User: The target is an HPr domain-containing protein from Coriobacteriia: MVELPCEITDPLGLHVQLAVLLASEAARWRSRVTLEHAGRTVDAKQTLELMMLGVRTGQHVVVRVEGADEATASVAIEKLLKTF

The starting nanobody is: EVQLVESGGGVVQPGGSLRLSCAASGFTLKNFIMYWYRQAAGIERELIAAIDSRDNTAYVDSVKGRFTISRDNSENTMYLQMNSLRAEDTGLYYCARLDIYRIGGRILVDEIWGQGTLVTVSS

Modelled complex:
């Protein structure tokens, strides 16, 4: 399992475009990808669940990647998260 | 041609209930993910609930257990049942259709919004 802590810096938080980007990237991989915010964990492959967390600018999340392809998936996902 | 019209807003006391309607024209509501947003004075619109084409629903924590999103396909209308209303629920409520598509390597969101319906929760 790979843990990827991230601060959301986009002025609109984890809004629909960022949620789609993350869900689309996560869906490319067989690993489970989850996002945790403030003690709540959702499936990061589900755009709607990501949006419903209500993550605002300046708030922190932890993305977790677990599965057979976790090493490769986590590199791709971390690269995306650094733009958030 | 494509329009969303909200109705059902009004003034209620804390603990009260309201049912909002979102009537769609120019498209079939069931075929899209539909959203409810609200906007309190001086802040940006916030997402509160959604329903997809398979009737899966999702809510933000602040409304879970109090609000219920639903759809009547025969009337092409989406609803938001709001129970146990609090002063913090006061705001302008919008329904929206957000279409997400790719052009090249870019993600674009095409947004269709209604004009909003005002909900005021006050004693």

What is the site like?

Advisor: It is mostly helical, with hydrophobic V16, V20, L21, L48, M51 and M52, polar Q17, S24, Q46 and T47, and charged R40, E49 and R56. Both chains are numbered sequentially, without an antibody scheme. The structures and binding effects come from a prediction model, so they are presumably fair guesses, but none is measured.

User: What does the nanobody mutation I100M do?

Advisor: I100, in CDR3, rests against target V20. The variant ranks worse than the start, our incumbent. The model cannot place it reliably; perhaps flexible methionine fits less snugly than branched isoleucine.

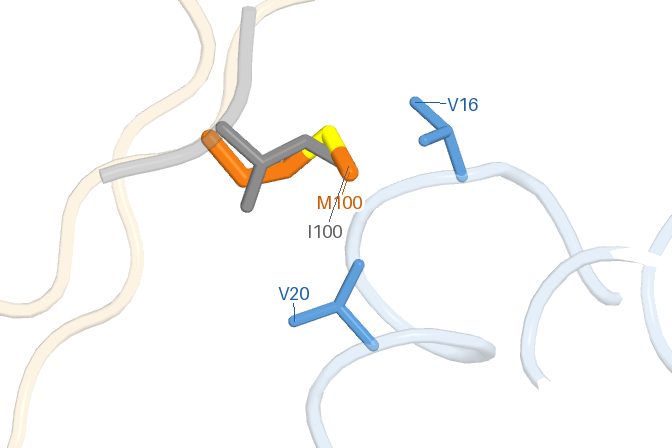
I100M, with the old side chain gray, the new one orange and target V16 and V20 blue. Each close-up shows one of several predicted models, with close polar atoms joined by dashes; the text goes by what most predictions agree on, which may be fewer bonds.

User: And A58I?

Advisor: A58, in CDR2, touches target L48 and M52. Predicted affinity falls. With no dependable pose, a poor fit for isoleucine's branching near the backbone is only a guess.

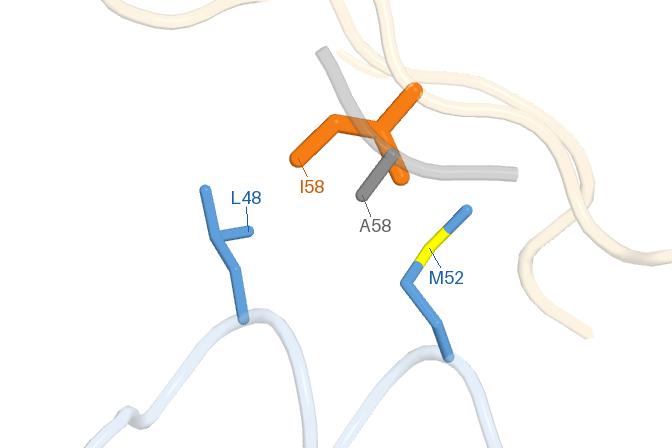
A58I with target L48 and M52.

User: What about R102G?

Advisor: R102, in CDR3, grazes target S24. Predicted binding is essentially unchanged, and the incumbent stays. Glycine makes no lasting contact, and binder D61 loses its packing against target R40, so neither contact seems crucial here.

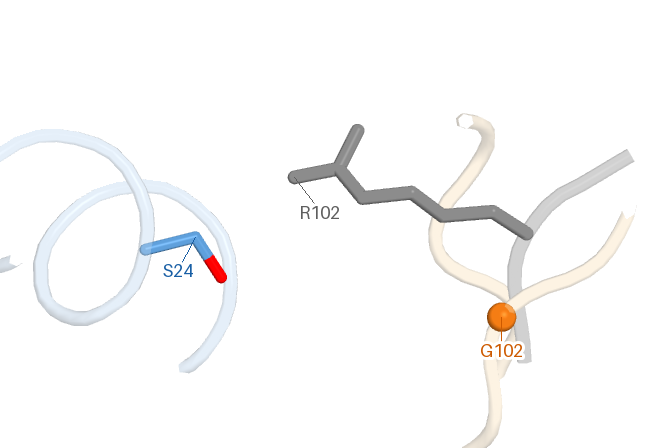
R102G with target S24.

User: And I100F with R102S?

Advisor: The original residues meet target V20 and, faintly, S24. This variant is less likely to bind, by the model. Its placement is uncertain, and neither mutation can be blamed separately.

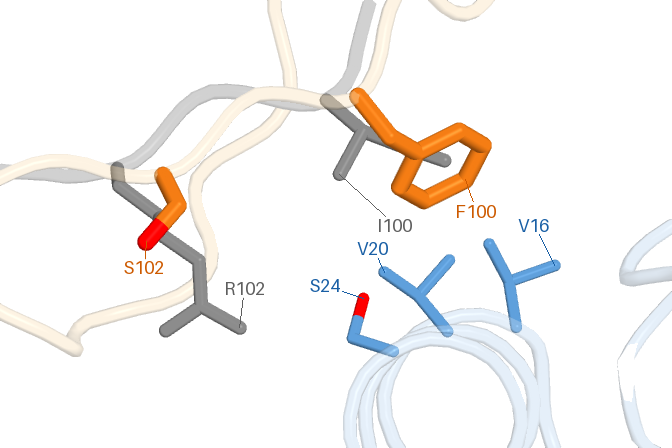
I100F and R102S with target V16, V20 and S24.

User: What happens with A50D?

Advisor: A50, in CDR2, sits against target L48. Predicted affinity falls sharply. No convincing pose emerges; a larger, charged side chain probably suits this hydrophobic spot poorly.

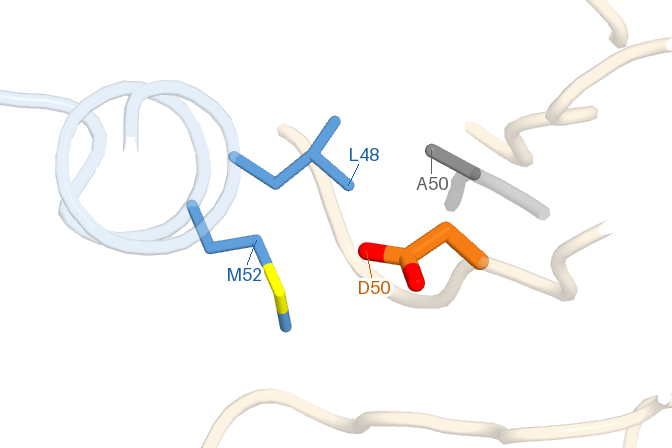
A50D with target L48 and M52.

User: And S53H?

Advisor: S53, in CDR2, has no consistent contact with the target. The variant ranks about level and is not kept. Histidine finds no partner either, which likely explains the indifference.

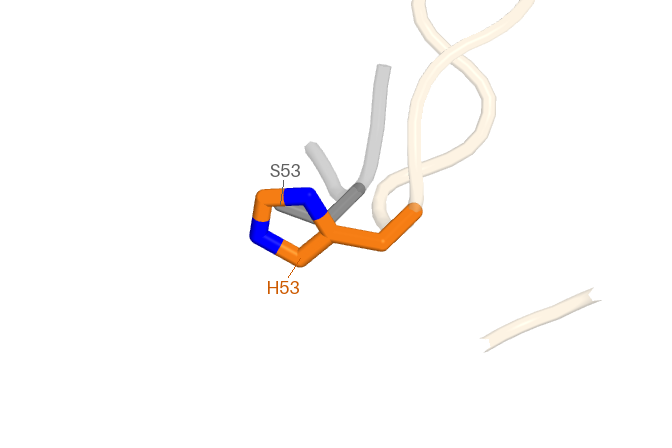
S53H, with no target residue near enough to draw.

User: How about Y59D?

Advisor: Y59, in CDR2, brushes target M52. The mutation is predicted to impair binding. The pose becomes unreliable, which the loss of so faint a contact would hardly explain.

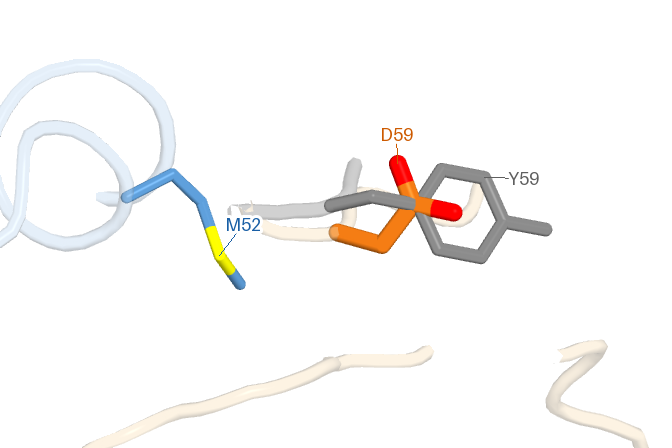
Y59D with target M52.

User: And A58R?

Advisor: This again replaces the alanine touching target L48 and M52. Predicted affinity rises greatly, making this the incumbent. Arginine keeps both contacts, while binder E44 gains contact with target R56 and binder D61 loses packing against target R40. Unlike isoleucine, arginine may lay a slender stem along the hydrophobic patch while keeping its charge exposed.

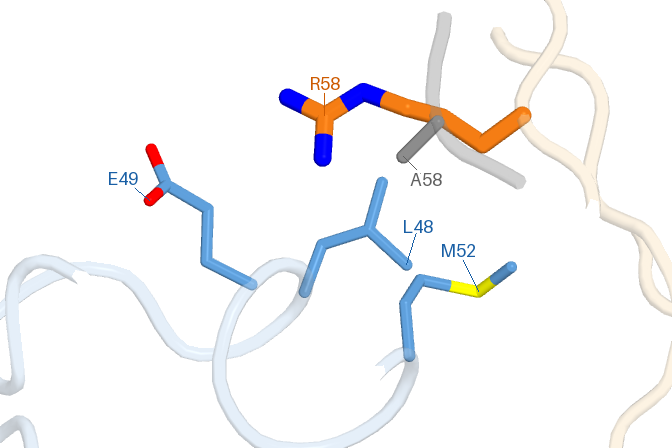
A58R with target L48, E49 and M52.

User: What does V109F do?

Advisor: V109, in CDR3, contacts target V16 and Q17. Predicted binding is reduced. Phenylalanine keeps Q17 but trades V16 for V20, apparently a poor exchange in this pose.

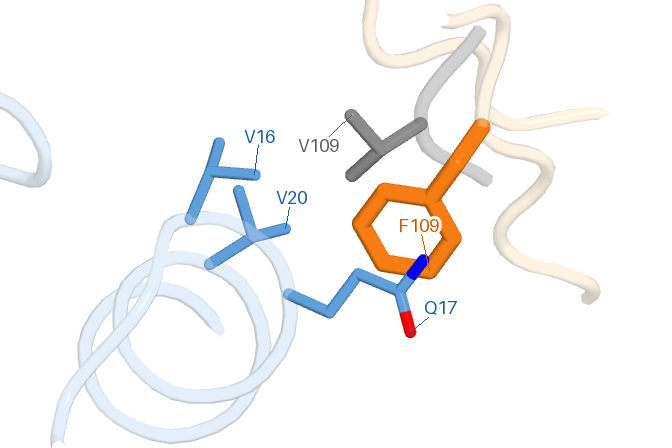
V109F with target V16, Q17 and V20.

User: And R102Y together with V109F?

Advisor: R102 skims target S24, and V109 meets target V16 and Q17. The pair ranks worse than the incumbent. Tyrosine also only skims S24, seemingly doing too little to offset the same trade of V16 for V20.

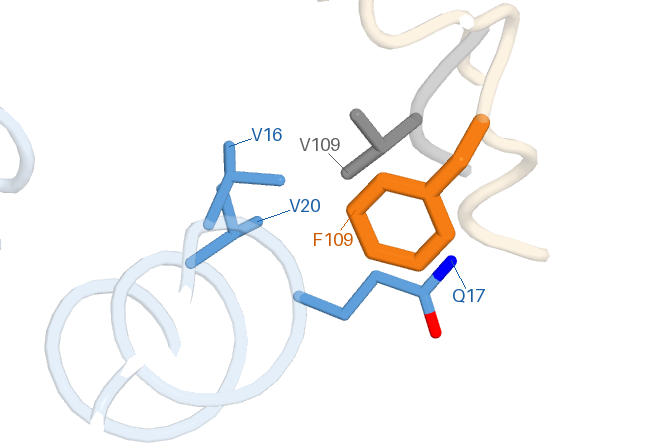
V109F in the paired variant, with target V16, Q17 and V20.

User: What about L29S with N56S?

Advisor: Neither L29 in CDR1 nor N56 in CDR2 steadily touches the target. The variant is more likely to bind, by the model, and becomes the incumbent. S29 stays out of contact, S56 lightly meets target L48, and the nanobody shifts. Binder I33 now lies against target T47, L48 and M51. Binder E44 loses its contact with target R56, and the salt bridges from binder E46 and D61 to target R56 and R40 disappear. The new packing may outweigh those losses, but neither mutation can be credited alone.

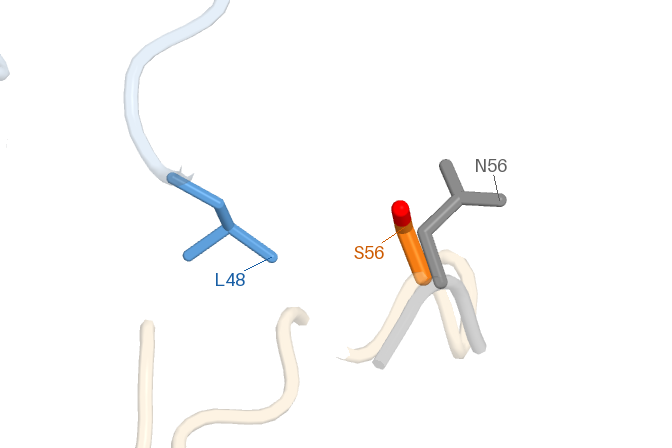
N56S with target L48, the old binder overlaid on the new pose.

User: And V109F with D110P?

Advisor: V109 now touches target Q17 and V20, while its neighbor D110 has no stable target contact. Predicted affinity falls. F109 keeps both partners and proline adds none, but the pose moves, and binder I33 loses its packing. The E46 and D61 salt bridges return and binder R102 hydrogen-bonds to target S24, apparently without making up the loss.

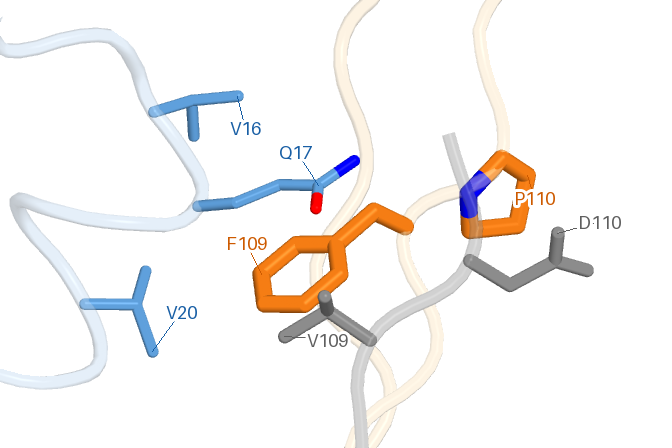
V109F and D110P with target V16, Q17 and V20.

User: How does A50F fare?

Advisor: In the incumbent, A50 lies against target M51. The variant ranks far worse and cannot be placed with confidence. Since aspartate and phenylalanine both do badly, the likely constraint is room.

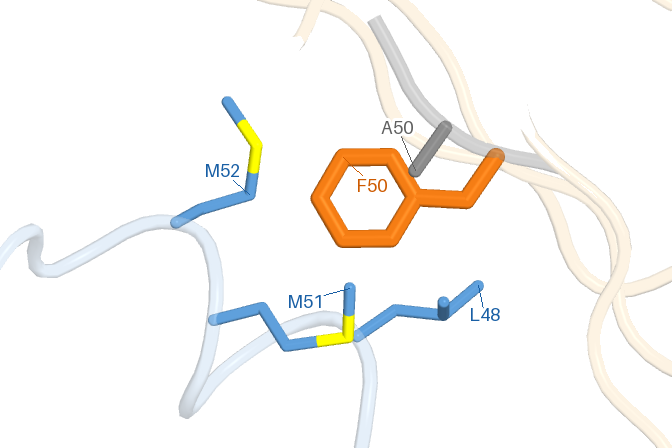
A50F with target L48, M51 and M52.

User: And V109N?

Advisor: V109 rests on target Q17 and V20. Predicted binding is greatly reduced. Asparagine only grazes Q17, the pose shifts and binder I33 loses its packing. Both salt bridges return, though binder K64 approaches the likewise positive target R40. A hydrophobic residue at 109 may help hold the incumbent's pose.

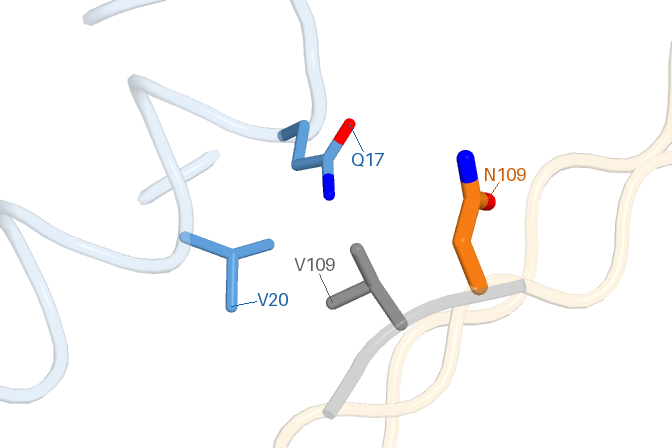
V109N with target Q17 and V20.

User: What about D52A?

Advisor: D52, in CDR2, contacts target L48. The mutation is predicted to impair binding. Alanine still reaches L48, so the contacts leave this unexplained.

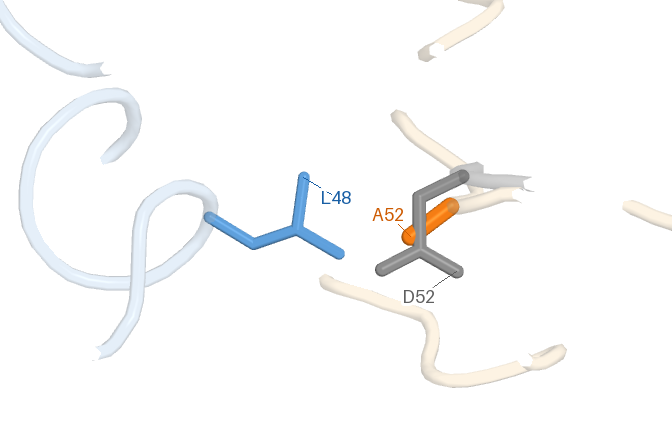
D52A with target L48.

User: And V109F alone on this incumbent?

Advisor: The valine's partners are still target Q17 and V20. Predicted affinity rises, and the variant becomes the incumbent. Phenylalanine keeps both and adds target L21. Binder D61 regains its salt bridge to target R40, while binder L98 and I107 lose contact with target V20 and S24, respectively. The shift that came with L29S and N56S probably lets the ring reach L21. This also points to D110P as the liability in the earlier pair.

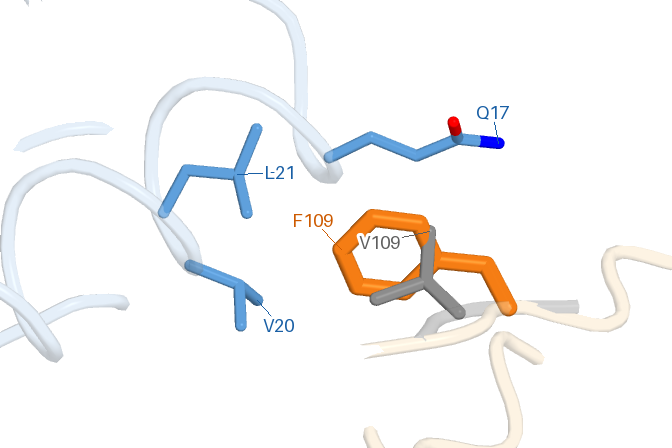
V109F with target Q17, V20 and L21.

User: What does R58H do?

Advisor: R58 now lies along target L48, E49 and M52, forming a salt bridge with E49. The variant ranks worse. Histidine touches all three, and binder A50 gains contact with target M51, but the salt bridge is gone. Arginine's reach and charge therefore seem to matter.

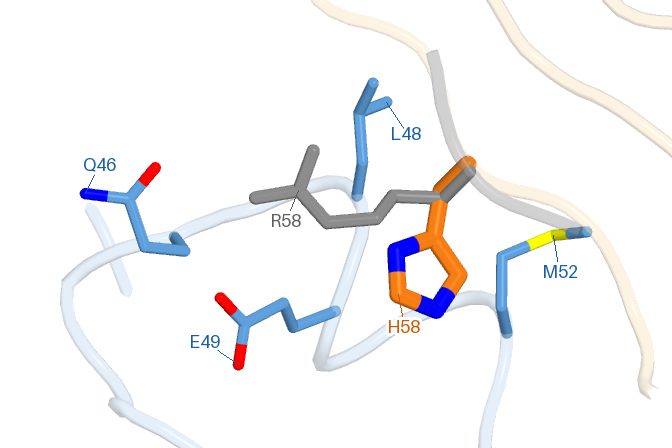
R58H with target Q46, L48, E49 and M52.

User: Which design is best overall?

Advisor: The one carrying L29S, N56S, A58R and V109F, which ranks far better than the start and has a confidently predicted interface: EVQLVESGGGVVQPGGSLRLSCAASGFTSKNFIMYWYRQAAGIERELIAAIDSRDSTRYVDSVKGRFTISRDNSENTMYLQMNSLRAEDTGLYYCARLDIYRIGGRILFDEIWGQGTLVTVSS

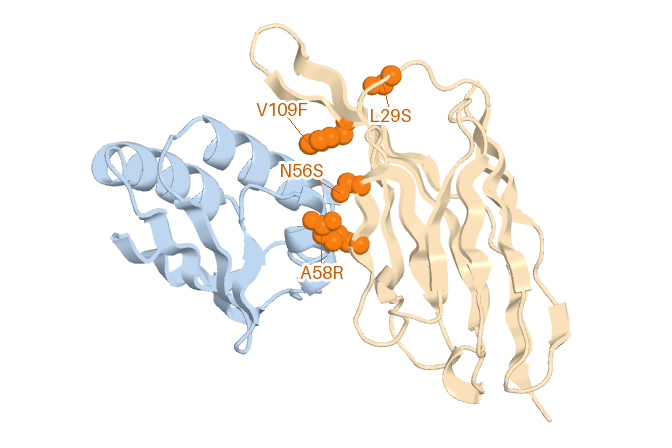
The final complex, target pale blue and binder pale orange, with side chains that differ from the start as orange spheres.

User: What does this target want from a binder?

Advisor: The predictions favor covering two hydrophobic patches. Around target L48, M51 and M52, binder I33, Y35, L47, D52 and R58 carry the interface. Position 58 does best with a long, positive side chain that can also pair with target E49, position 50 with a small alanine, and position 52 with aspartate over alanine.

Around target V16, V20 and L21, they favor hydrophobic binder residues: L98, I100, I107 and F109, with that ring preferred only in the presence of S29 and S56. Binder R102 and E111 add hydrogen bonds to target S24 and Q17, and binder D61 pairs with target R40.

The predictions argue against bulk or charge at binder position 50, isoleucine or histidine at 58, aspartate at 59, methionine at 100, asparagine at 109 and proline at 110. They also disfavor poses that gain framework salt bridges at the cost of the packing around binder I33.